A binder that approaches the phenylacetic acid degradation protein PaaD from Bacillaceae has to reconcile two kinds of chemistry. At the site considered here, strands display aliphatic and aromatic side chains, while the adjoining loops are rich in lysine and other polar residues that are costly to strip of water.

The target sequence is: MNKAIFDFMSNDPFARSLGMSITSVEEGFAKLSMTVDDSMVNFHGAMHGGVIFALADSAFALASNSYGSVAVGINVSMNFIKAAMPGDKLIAEASEVSKNFKLGIYQMKVKNESGDLIATAEGMVYRKKDKFGELV

The starting binder is a nanobody: EVKLVESGGGLVQPGGSLRLSCAASGSDSNLFVMGWYRQTPGKQRDLVADIIIYGDTDYGDSVKGRFTISRDNTKNTVYLQMNSLKPEDTAVYYCYGLNIGQPPYWGQGTQVTVSS

In silico complex, binder last:
């Protein structure tokens, strides 16, 4: 993993505001975690689906941009499988399913520490010529 | 099978304009990405511009601000408006189309010549 690319992507104020921690990023793969706090619940008292999406989306962005070329998310589809509750630690992984020079497909899984599947998602990116994380 | 038919190439003076068109036909002609590469003799093809079905675009550095790509999804056709043409824009321009999981489709190429 190129350090300049990693440093650029790790500076994410939104992900930081939700307490996300990057566990690993490799070309086409990312793993990160967060803990559900009391402010992240829906009106049923379970983790808001929007926060589950944010976690999976962050993994998707890291995995797809891990090559240093700008990759723009253009579609994401998510299935919510099991509720998460305040105090749960969630782990999201994004893995590359397919890639060519303009398009990439990624699969995301969100699990709790017990290995229960919380959500799945699939996303597509449009890969652009623009680069980032280059040394000045 | 997808067939790409290019048109609009030719000879133009420096500073002039040309508009290229490329129509896709055949089964699976709903191409997610359509665009243009160009090639000069002895060199590899370089990206000119492409556009996805949702309208987002990508441009090669040397053409930004001078060329505009667009598409008409109802006609499966992509257009390249080339303005402020320079002698270094002289090349064979190849239309291409791409979907995930398939090899790219290429047109036959159309010559653009910018004569100083």
């Amino acid at each position: 993993m190129n350090k300049a690319i990693f440093d650029f992507m790790s500076n994410d104020p939104f992900a930081r505001s939700l307490g996300m921690s990057i566990t690993s990023v490799e070309e086409g793969f990312a793993k990160l975690s967060m803990t559900v706090d009391d402010s992240m619940v829906n009106f049923h008292g379970a983790m808001h689906g929007g926060v589950i999406f944010a976690l999976a989306d962050s993994a998707f962005a890291l995995a797809s941009n891990s090559y240093g070329s700008v990759a723009v998310g253009i579609n994401v589809s998510m299935n919510f499988i099991k509720a998460a509750m305040p105090g749960d630690k969630l782990i999201a992984e994004a893995s590359e399913v397919s890639k060519n020079f303009k398009l990439g497909i990624y699969q995301m899984k969100v699990k709790n520490e017990s290995g229960d599947l919380i959500a799945t998602a699939e996303g597509m990116v449009y890969r652009k010529k623009d680069k980032f994380g280059e040394l000045v | 099978e997808v067939k790409l038919v290019e048109s609009g190439g030719g000879l133009v003076q420096p500073g002039g304009s040309l508009r290229l068109s490329c129509a896709a036909s055949g089964s699976d002609s709903n191409l997610f990405v359509m665009g243009w590469y160009r090639q000069t003799p002895g060199k590899q093809r370089d990206l000119v511009a492409d556009i996805i079905i949702y309208g987002d675009t990508d441009y090669g550095d040397s053409v930004k601000g001078r060329f505009t790509i667009s598409r008409d999804n109802t006609k499966n056709t992509v257009y390249l408006q080339m303005n402020s043409l320079k002698p270094e824009d002289t090349a064979v321009y190849y239309c291409y189309g791409l979907n995930i999981g398939q090899p790219p489709y290429w047109g036959q190429g159309t010559q653009v010549t910018v004569s100083s």

Residues are numbered sequentially along each chain, not by an antibody scheme. Nothing here is measured: structures and binding effects alike are computed. Each candidate is made from the best design so far and compared with it, and its mutations are kept only if it improves on that design.

The first candidate carries N99Y in CDR3, where the asparagine only grazes target N100 and L103. The predicted effect is negative. The tyrosine finds no steady partner, and neighbouring binder I100 shifts from target L103 to M124, suggesting that the ring disturbs the loop.

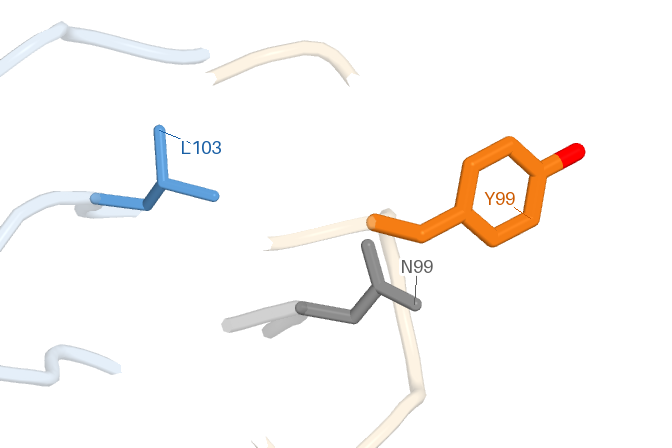
N99Y near target L103, with the old side chain gray, the new one orange and the target blue. Throughout, dashed lines are the polar contacts of just the one model drawn; a bond that most other predictions lack is treated as absent in the text.

T57V/L98N changes a CDR2 threonine with a backbone hydrogen bond to target K128 and a CDR3 leucine lying against target N100, F101 and K102. The pair has a negative predicted effect. Valine keeps the backbone bond, while asparagine exchanges the leucine's packing for a hydrogen bond to N100. That may be a poor trade in this setting, though neither mutation is isolated.

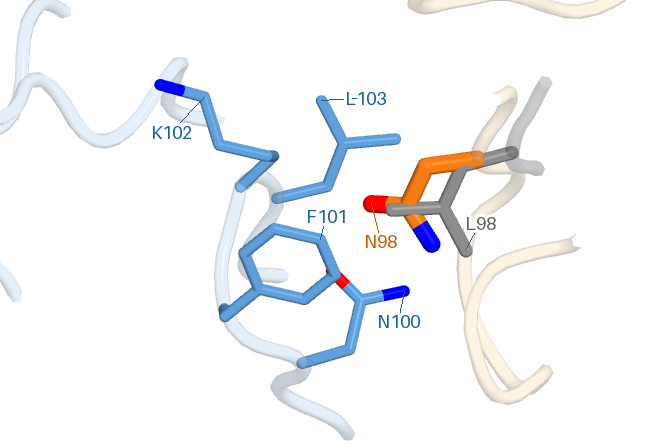
L98N beside target N100, F101, K102 and L103.

L98W enlarges the same leucine against target N100, F101 and K102. The predicted effect is strongly negative. Tryptophan retains only N100 and F101, and binder D50 loses its packing with target K102 and its backbone bond to Y126. Binder F32 also leaves target L103, so the bulky ring probably displaces much of the interface.

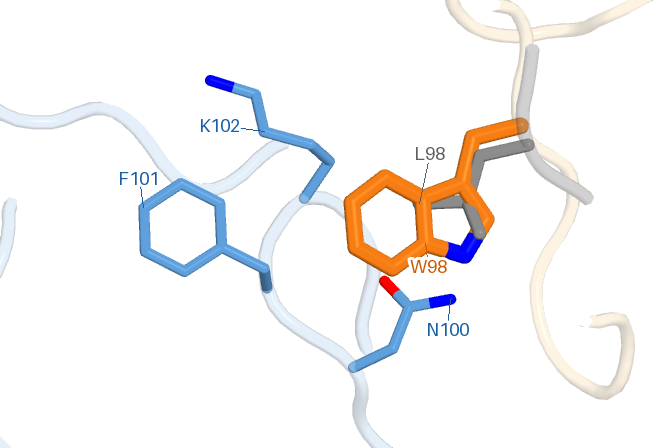
L98W with target N100, F101 and K102.

F32P/Y96A removes two aromatic rings, one in CDR1 covering target I74, L103 and M124, the other in CDR3 meeting target F101. The predicted effect is about neutral, and the starting design stays. Proline holds only L103 and alanine has no steady contact, but binder V33 and D50 now lean on target Y126, which may compensate.

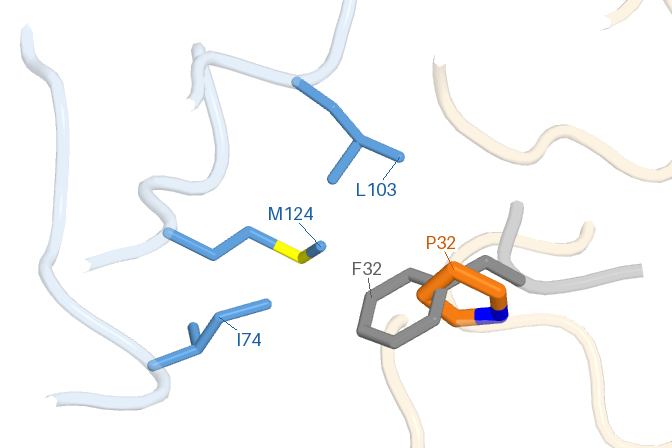
F32P with target I74, L103 and M124.

I52W/I100L alters two isoleucines, the first in CDR2 on target I74 and Y126, the second in CDR3 on target S98, L103 and I105. Here the predicted effect is strongly negative. No reliable binding arrangement emerges, so contacts cannot say which mutation is responsible.

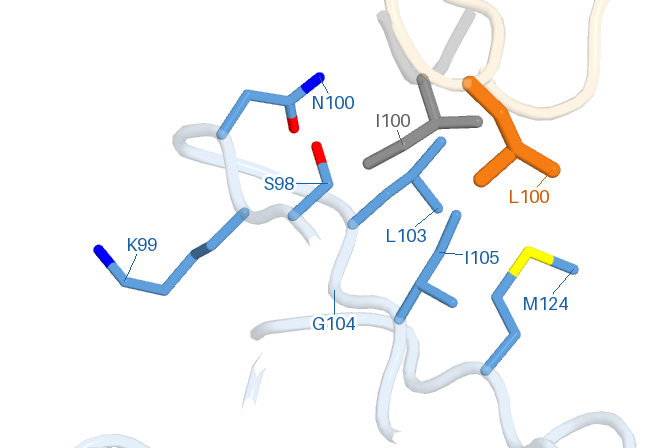
I100L near target S98, L103, I105 and M124.

F32P/D56Y again replaces the ring over target I74, L103 and M124, along with a CDR2 aspartate that touches target Y126 and forms a salt bridge with K128. A negative effect is predicted. Proline keeps only L103, while tyrosine gives up the salt bridge and spreads across target V72, I74 and Y126. The added packing apparently fails to cover the combined losses.

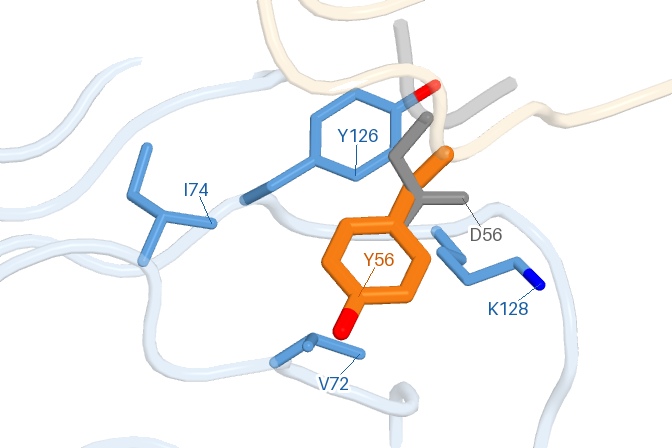
D56Y with target V72, I74, Y126 and K128.

V33L/D50I/G101A spans all three CDRs. Binder V33 rests on target K102 and L103, binder D50 pairs with the charge of K102 and hydrogen bonds to target Y126, and binder G101 skims target S98. The predicted effect is strongly negative, and the complex cannot be placed with confidence. Depriving the lysine of a counter-charge is one plausible cause.

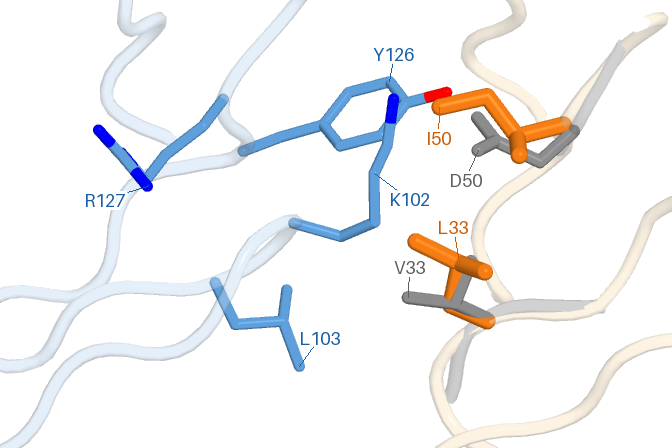
D50I and V33L overlaid on the earlier design's pose, near target K102, L103 and Y126.

In D58A/L98R/I100F, the original CDR2 aspartate forms a salt bridge with target K102 and engages Y126, K128 and K129, while the two CDR3 residues cover target S98, N100 through L103, and I105. The predicted effect is strongly negative. With no dependable pose, the explanation is conjectural: removing an acid and adding arginine may be unfavorable beside so many lysines.

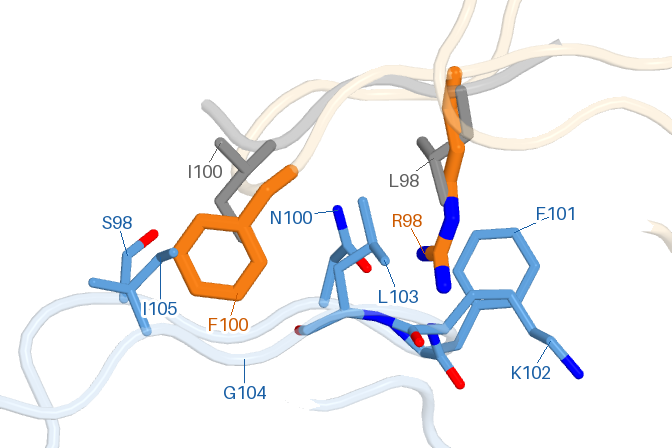
I100F and L98R overlaid on the earlier design's pose, near target S98, F101, K102 and I105.

I100H alone replaces the isoleucine lying on target S98, L103 and I105. Its predicted effect is negative. Histidine still meets L103 and I105 and hydrogen bonds to S98, but a polar ring probably suits these hydrocarbon neighbours less well.

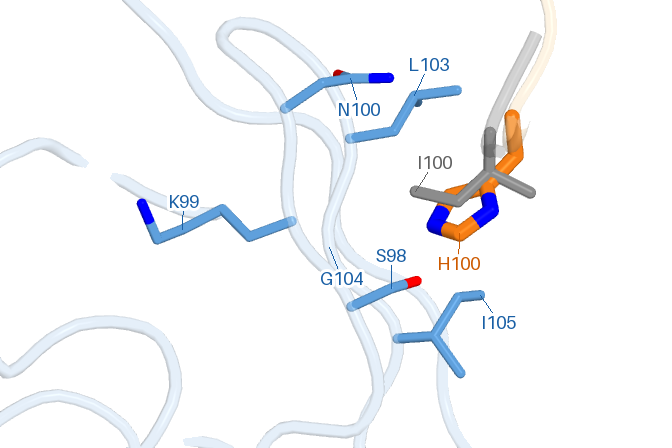
I100H with target S98, L103 and I105.

I52R/D58R puts arginines in place of the isoleucine on target I74 and Y126 and the aspartate paired with target K102. The predicted effect is negative by a wide margin. The binder has no well-defined placement, possibly because the target's lysines repel the added positive charge.

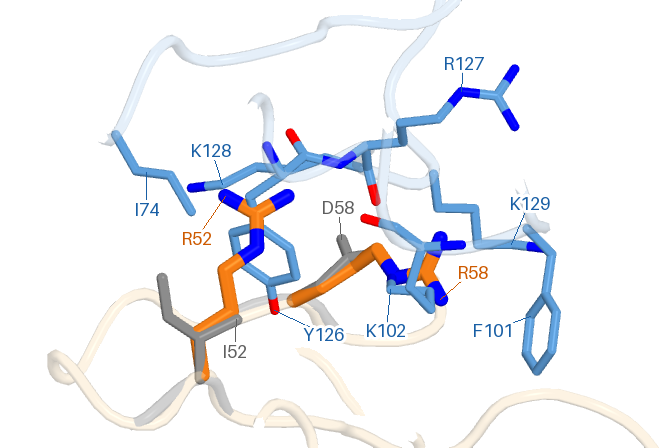
D58R and I52R overlaid on the earlier design's pose, near target I74, K102, Y126 and K128.

T57L/L98T/I100S changes the threonine bonded to target K128, the leucine on target N100, F101 and K102, and the isoleucine on target S98, L103 and I105. Together they have a negative predicted effect. The backbone bond survives, the new threonine hydrogen bonds to N100, and serine touches only I105. Lost nonpolar coverage is a likely cost.

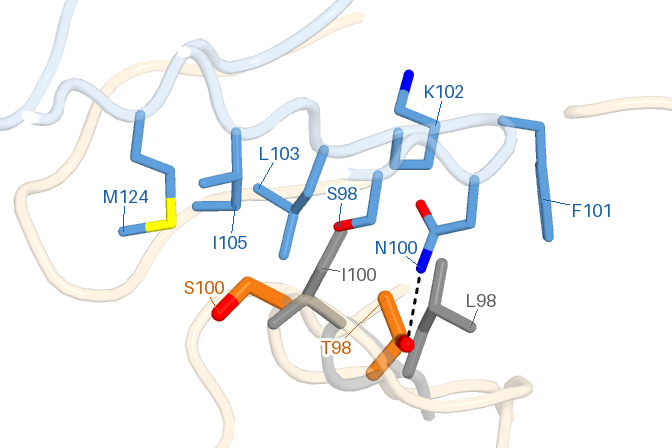
I100S and L98T near target S98, N100, F101, L103 and I105.

L98Y offers another ring in place of the leucine on target N100, F101 and K102. The predicted effect is negative. Tyrosine hydrogen bonds to N100 and reaches target L103 but leaves F101 and K102. Taken with the tryptophan result, this suggests limited room.

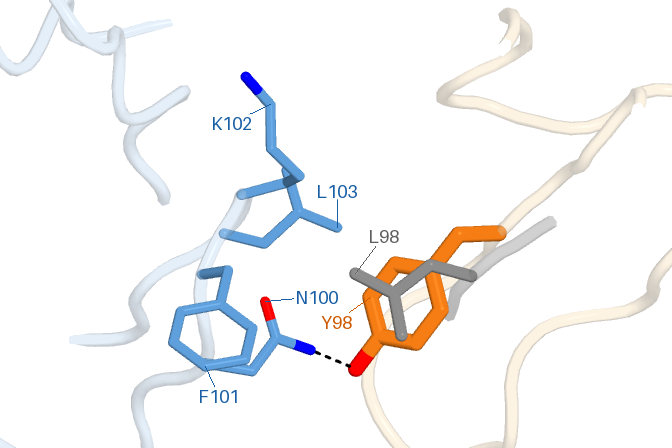
L98Y with target N100, F101, K102 and L103.

I51F/T57D changes a CDR2 isoleucine that scarcely reaches target Y126 and the threonine whose backbone bond engages K128. A strongly negative effect is predicted. No trustworthy pose results, and the original contacts do not explain why.

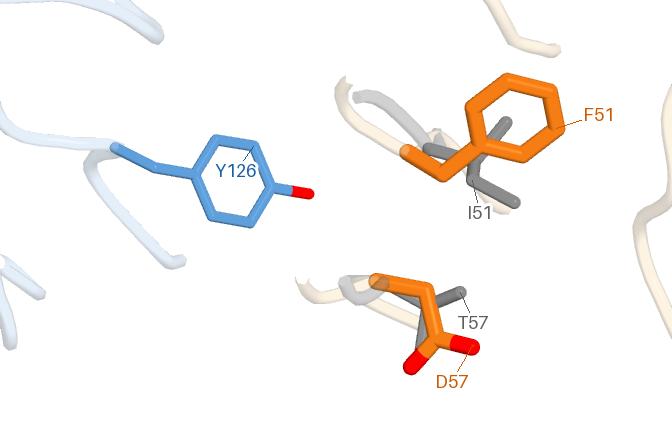
T57D and I51F near target Y126.

F32K/I52T/D56M, still made from the starting design, replaces the ring on target I74, L103 and M124, the isoleucine on I74 and Y126, and the aspartate bridging to target K128. The predicted effect is positive, making this the best design so far. Lysine touches L103, threonine touches Y126, and methionine stretches over target V72, I74 and Y126. Binder Y54 also gains I74. A flexible nonpolar chain may fit these strands well, although tyrosine reached the same residues earlier and the credit belongs to the three mutations jointly.

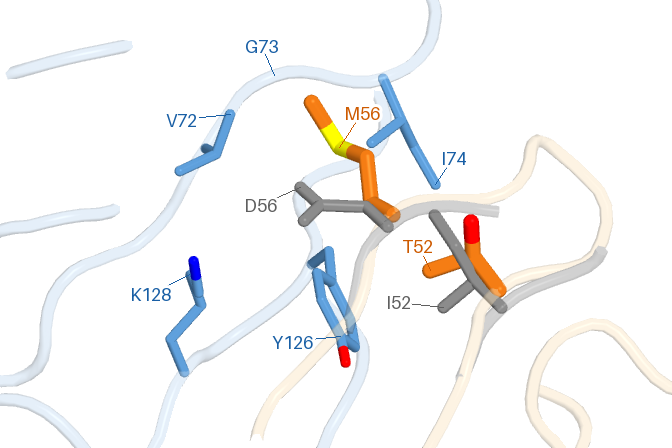
D56M and I52T with target V72, I74, Y126 and K128.

On this new background, I100P replaces an isoleucine contacting target S98, L103, G104 and I105. The predicted effect is positive, and the mutation is kept. Proline settles against target L103, I105 and M124, binder K32 reaches M124, and binder Q102 gains a backbone hydrogen bond to target N100. The compact ring probably preserves nonpolar contact while holding CDR3 in a useful shape.

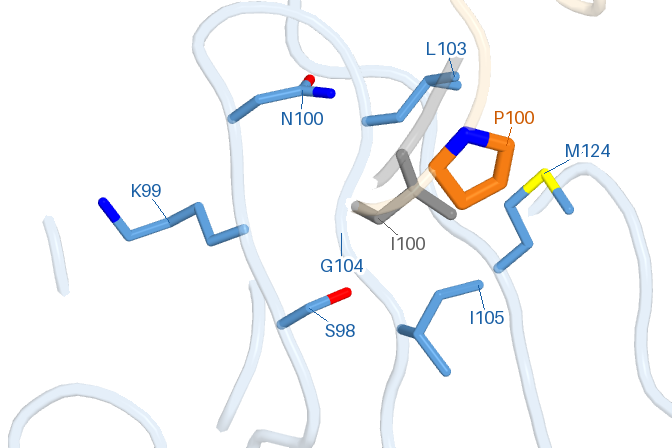
I100P with target S98, L103, I105 and M124.

L31F/L98N changes a CDR1 leucine with no steady target contact and the CDR3 leucine on target N100, F101 and K102. With a positive predicted effect, both mutations carry forward. Phenylalanine has no steady contact either, while asparagine lies against K102 and hydrogen bonds to its backbone. Binder V33 and Y96 close on K102 and framework W106 meets F101, although binder D58 loses its salt bridge. In T57V/L98N the asparagine bonded to N100 instead, so its value probably depends on its surroundings.

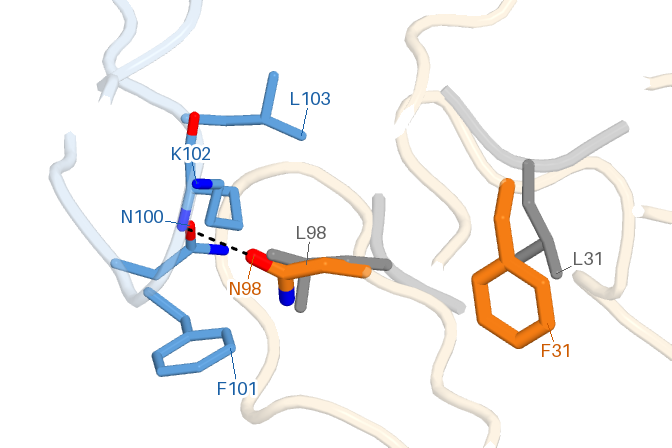
L98N and L31F, shown with target N100, F101, K102 and L103.

D58A/Y96R replaces the aspartate fastened along target Y126, K128 and K129 and the tyrosine against target F101 and K102. The predicted effect is strongly negative. Both new residues make only glancing contact, and framework Y37 and L47 lose target F101 and K129, respectively. The hold on both target loops appears to loosen.

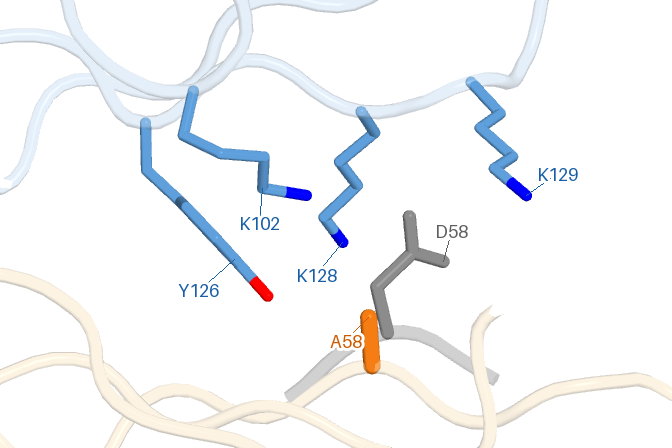
D58A with target K102, Y126, K128 and K129.

D50N/T57K/N99L alters the aspartate engaging target K102 and Y126 and two residues with backbone bonds to target K128 and N100. The predicted effect is large and negative. Asparagine still touches Y126 but loses the salt bridge and hydrogen bond, lysine has no steady contact, and leucine keeps its backbone bond. Binder D58 also loses its backbone bond to Y126, suggesting that CDR2 slips out of alignment.

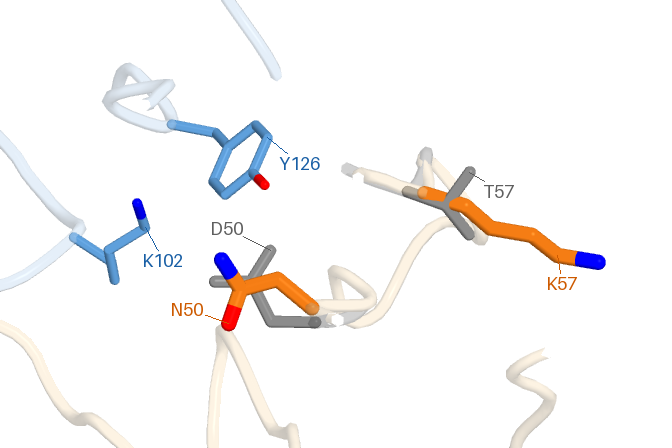
D50N and T57K near target K102 and Y126.

The best design overall carries L31F/F32K/I52T/D56M/L98N/I100P. It is predicted to be far better than the start, and its interface is modelled with confidence.

Its sequence is: EVKLVESGGGLVQPGGSLRLSCAASGSDSNFKVMGWYRQTPGKQRDLVADITIYGMTDYGDSVKGRFTISRDNTKNTVYLQMNSLKPEDTAVYYCYGNNPGQPPYWGQGTQVTVSS

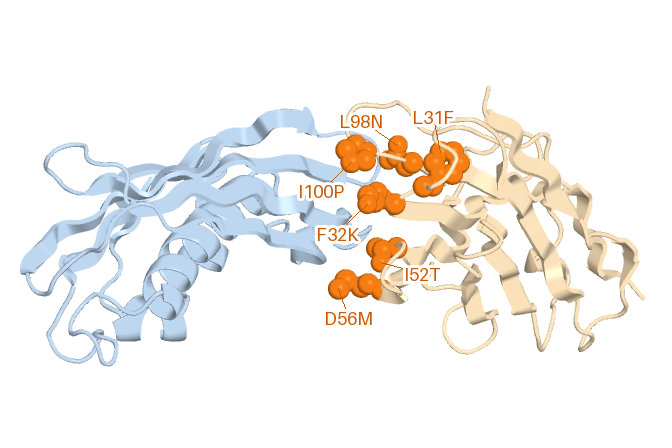
The final complex, with the target pale blue, the binder pale orange and the mutated side chains as orange spheres.

On the target's strands, the predictions favor nonpolar coverage: methionine at binder position 56 over target V72, I74 and Y126, supported by binder V33, T52 and Y54, and proline at 100 against target L103, I105 and M124. Only the proline's benefit is isolated, and binder position 32 need not be aromatic. Along the target's loops, they favor keeping binder D50 paired with target K102, binder T57 and D58 hydrogen bonded along target Y126 to K129, and binder Y37, Y96 and W106 around target F101. Binder position 98 suits leucine or, in the final setting, asparagine. The predictions disfavor large rings at binder 98 and 99, polar residues at 100, and combinations that remove the acids at 50 or 58 or bring positive charge into CDR2.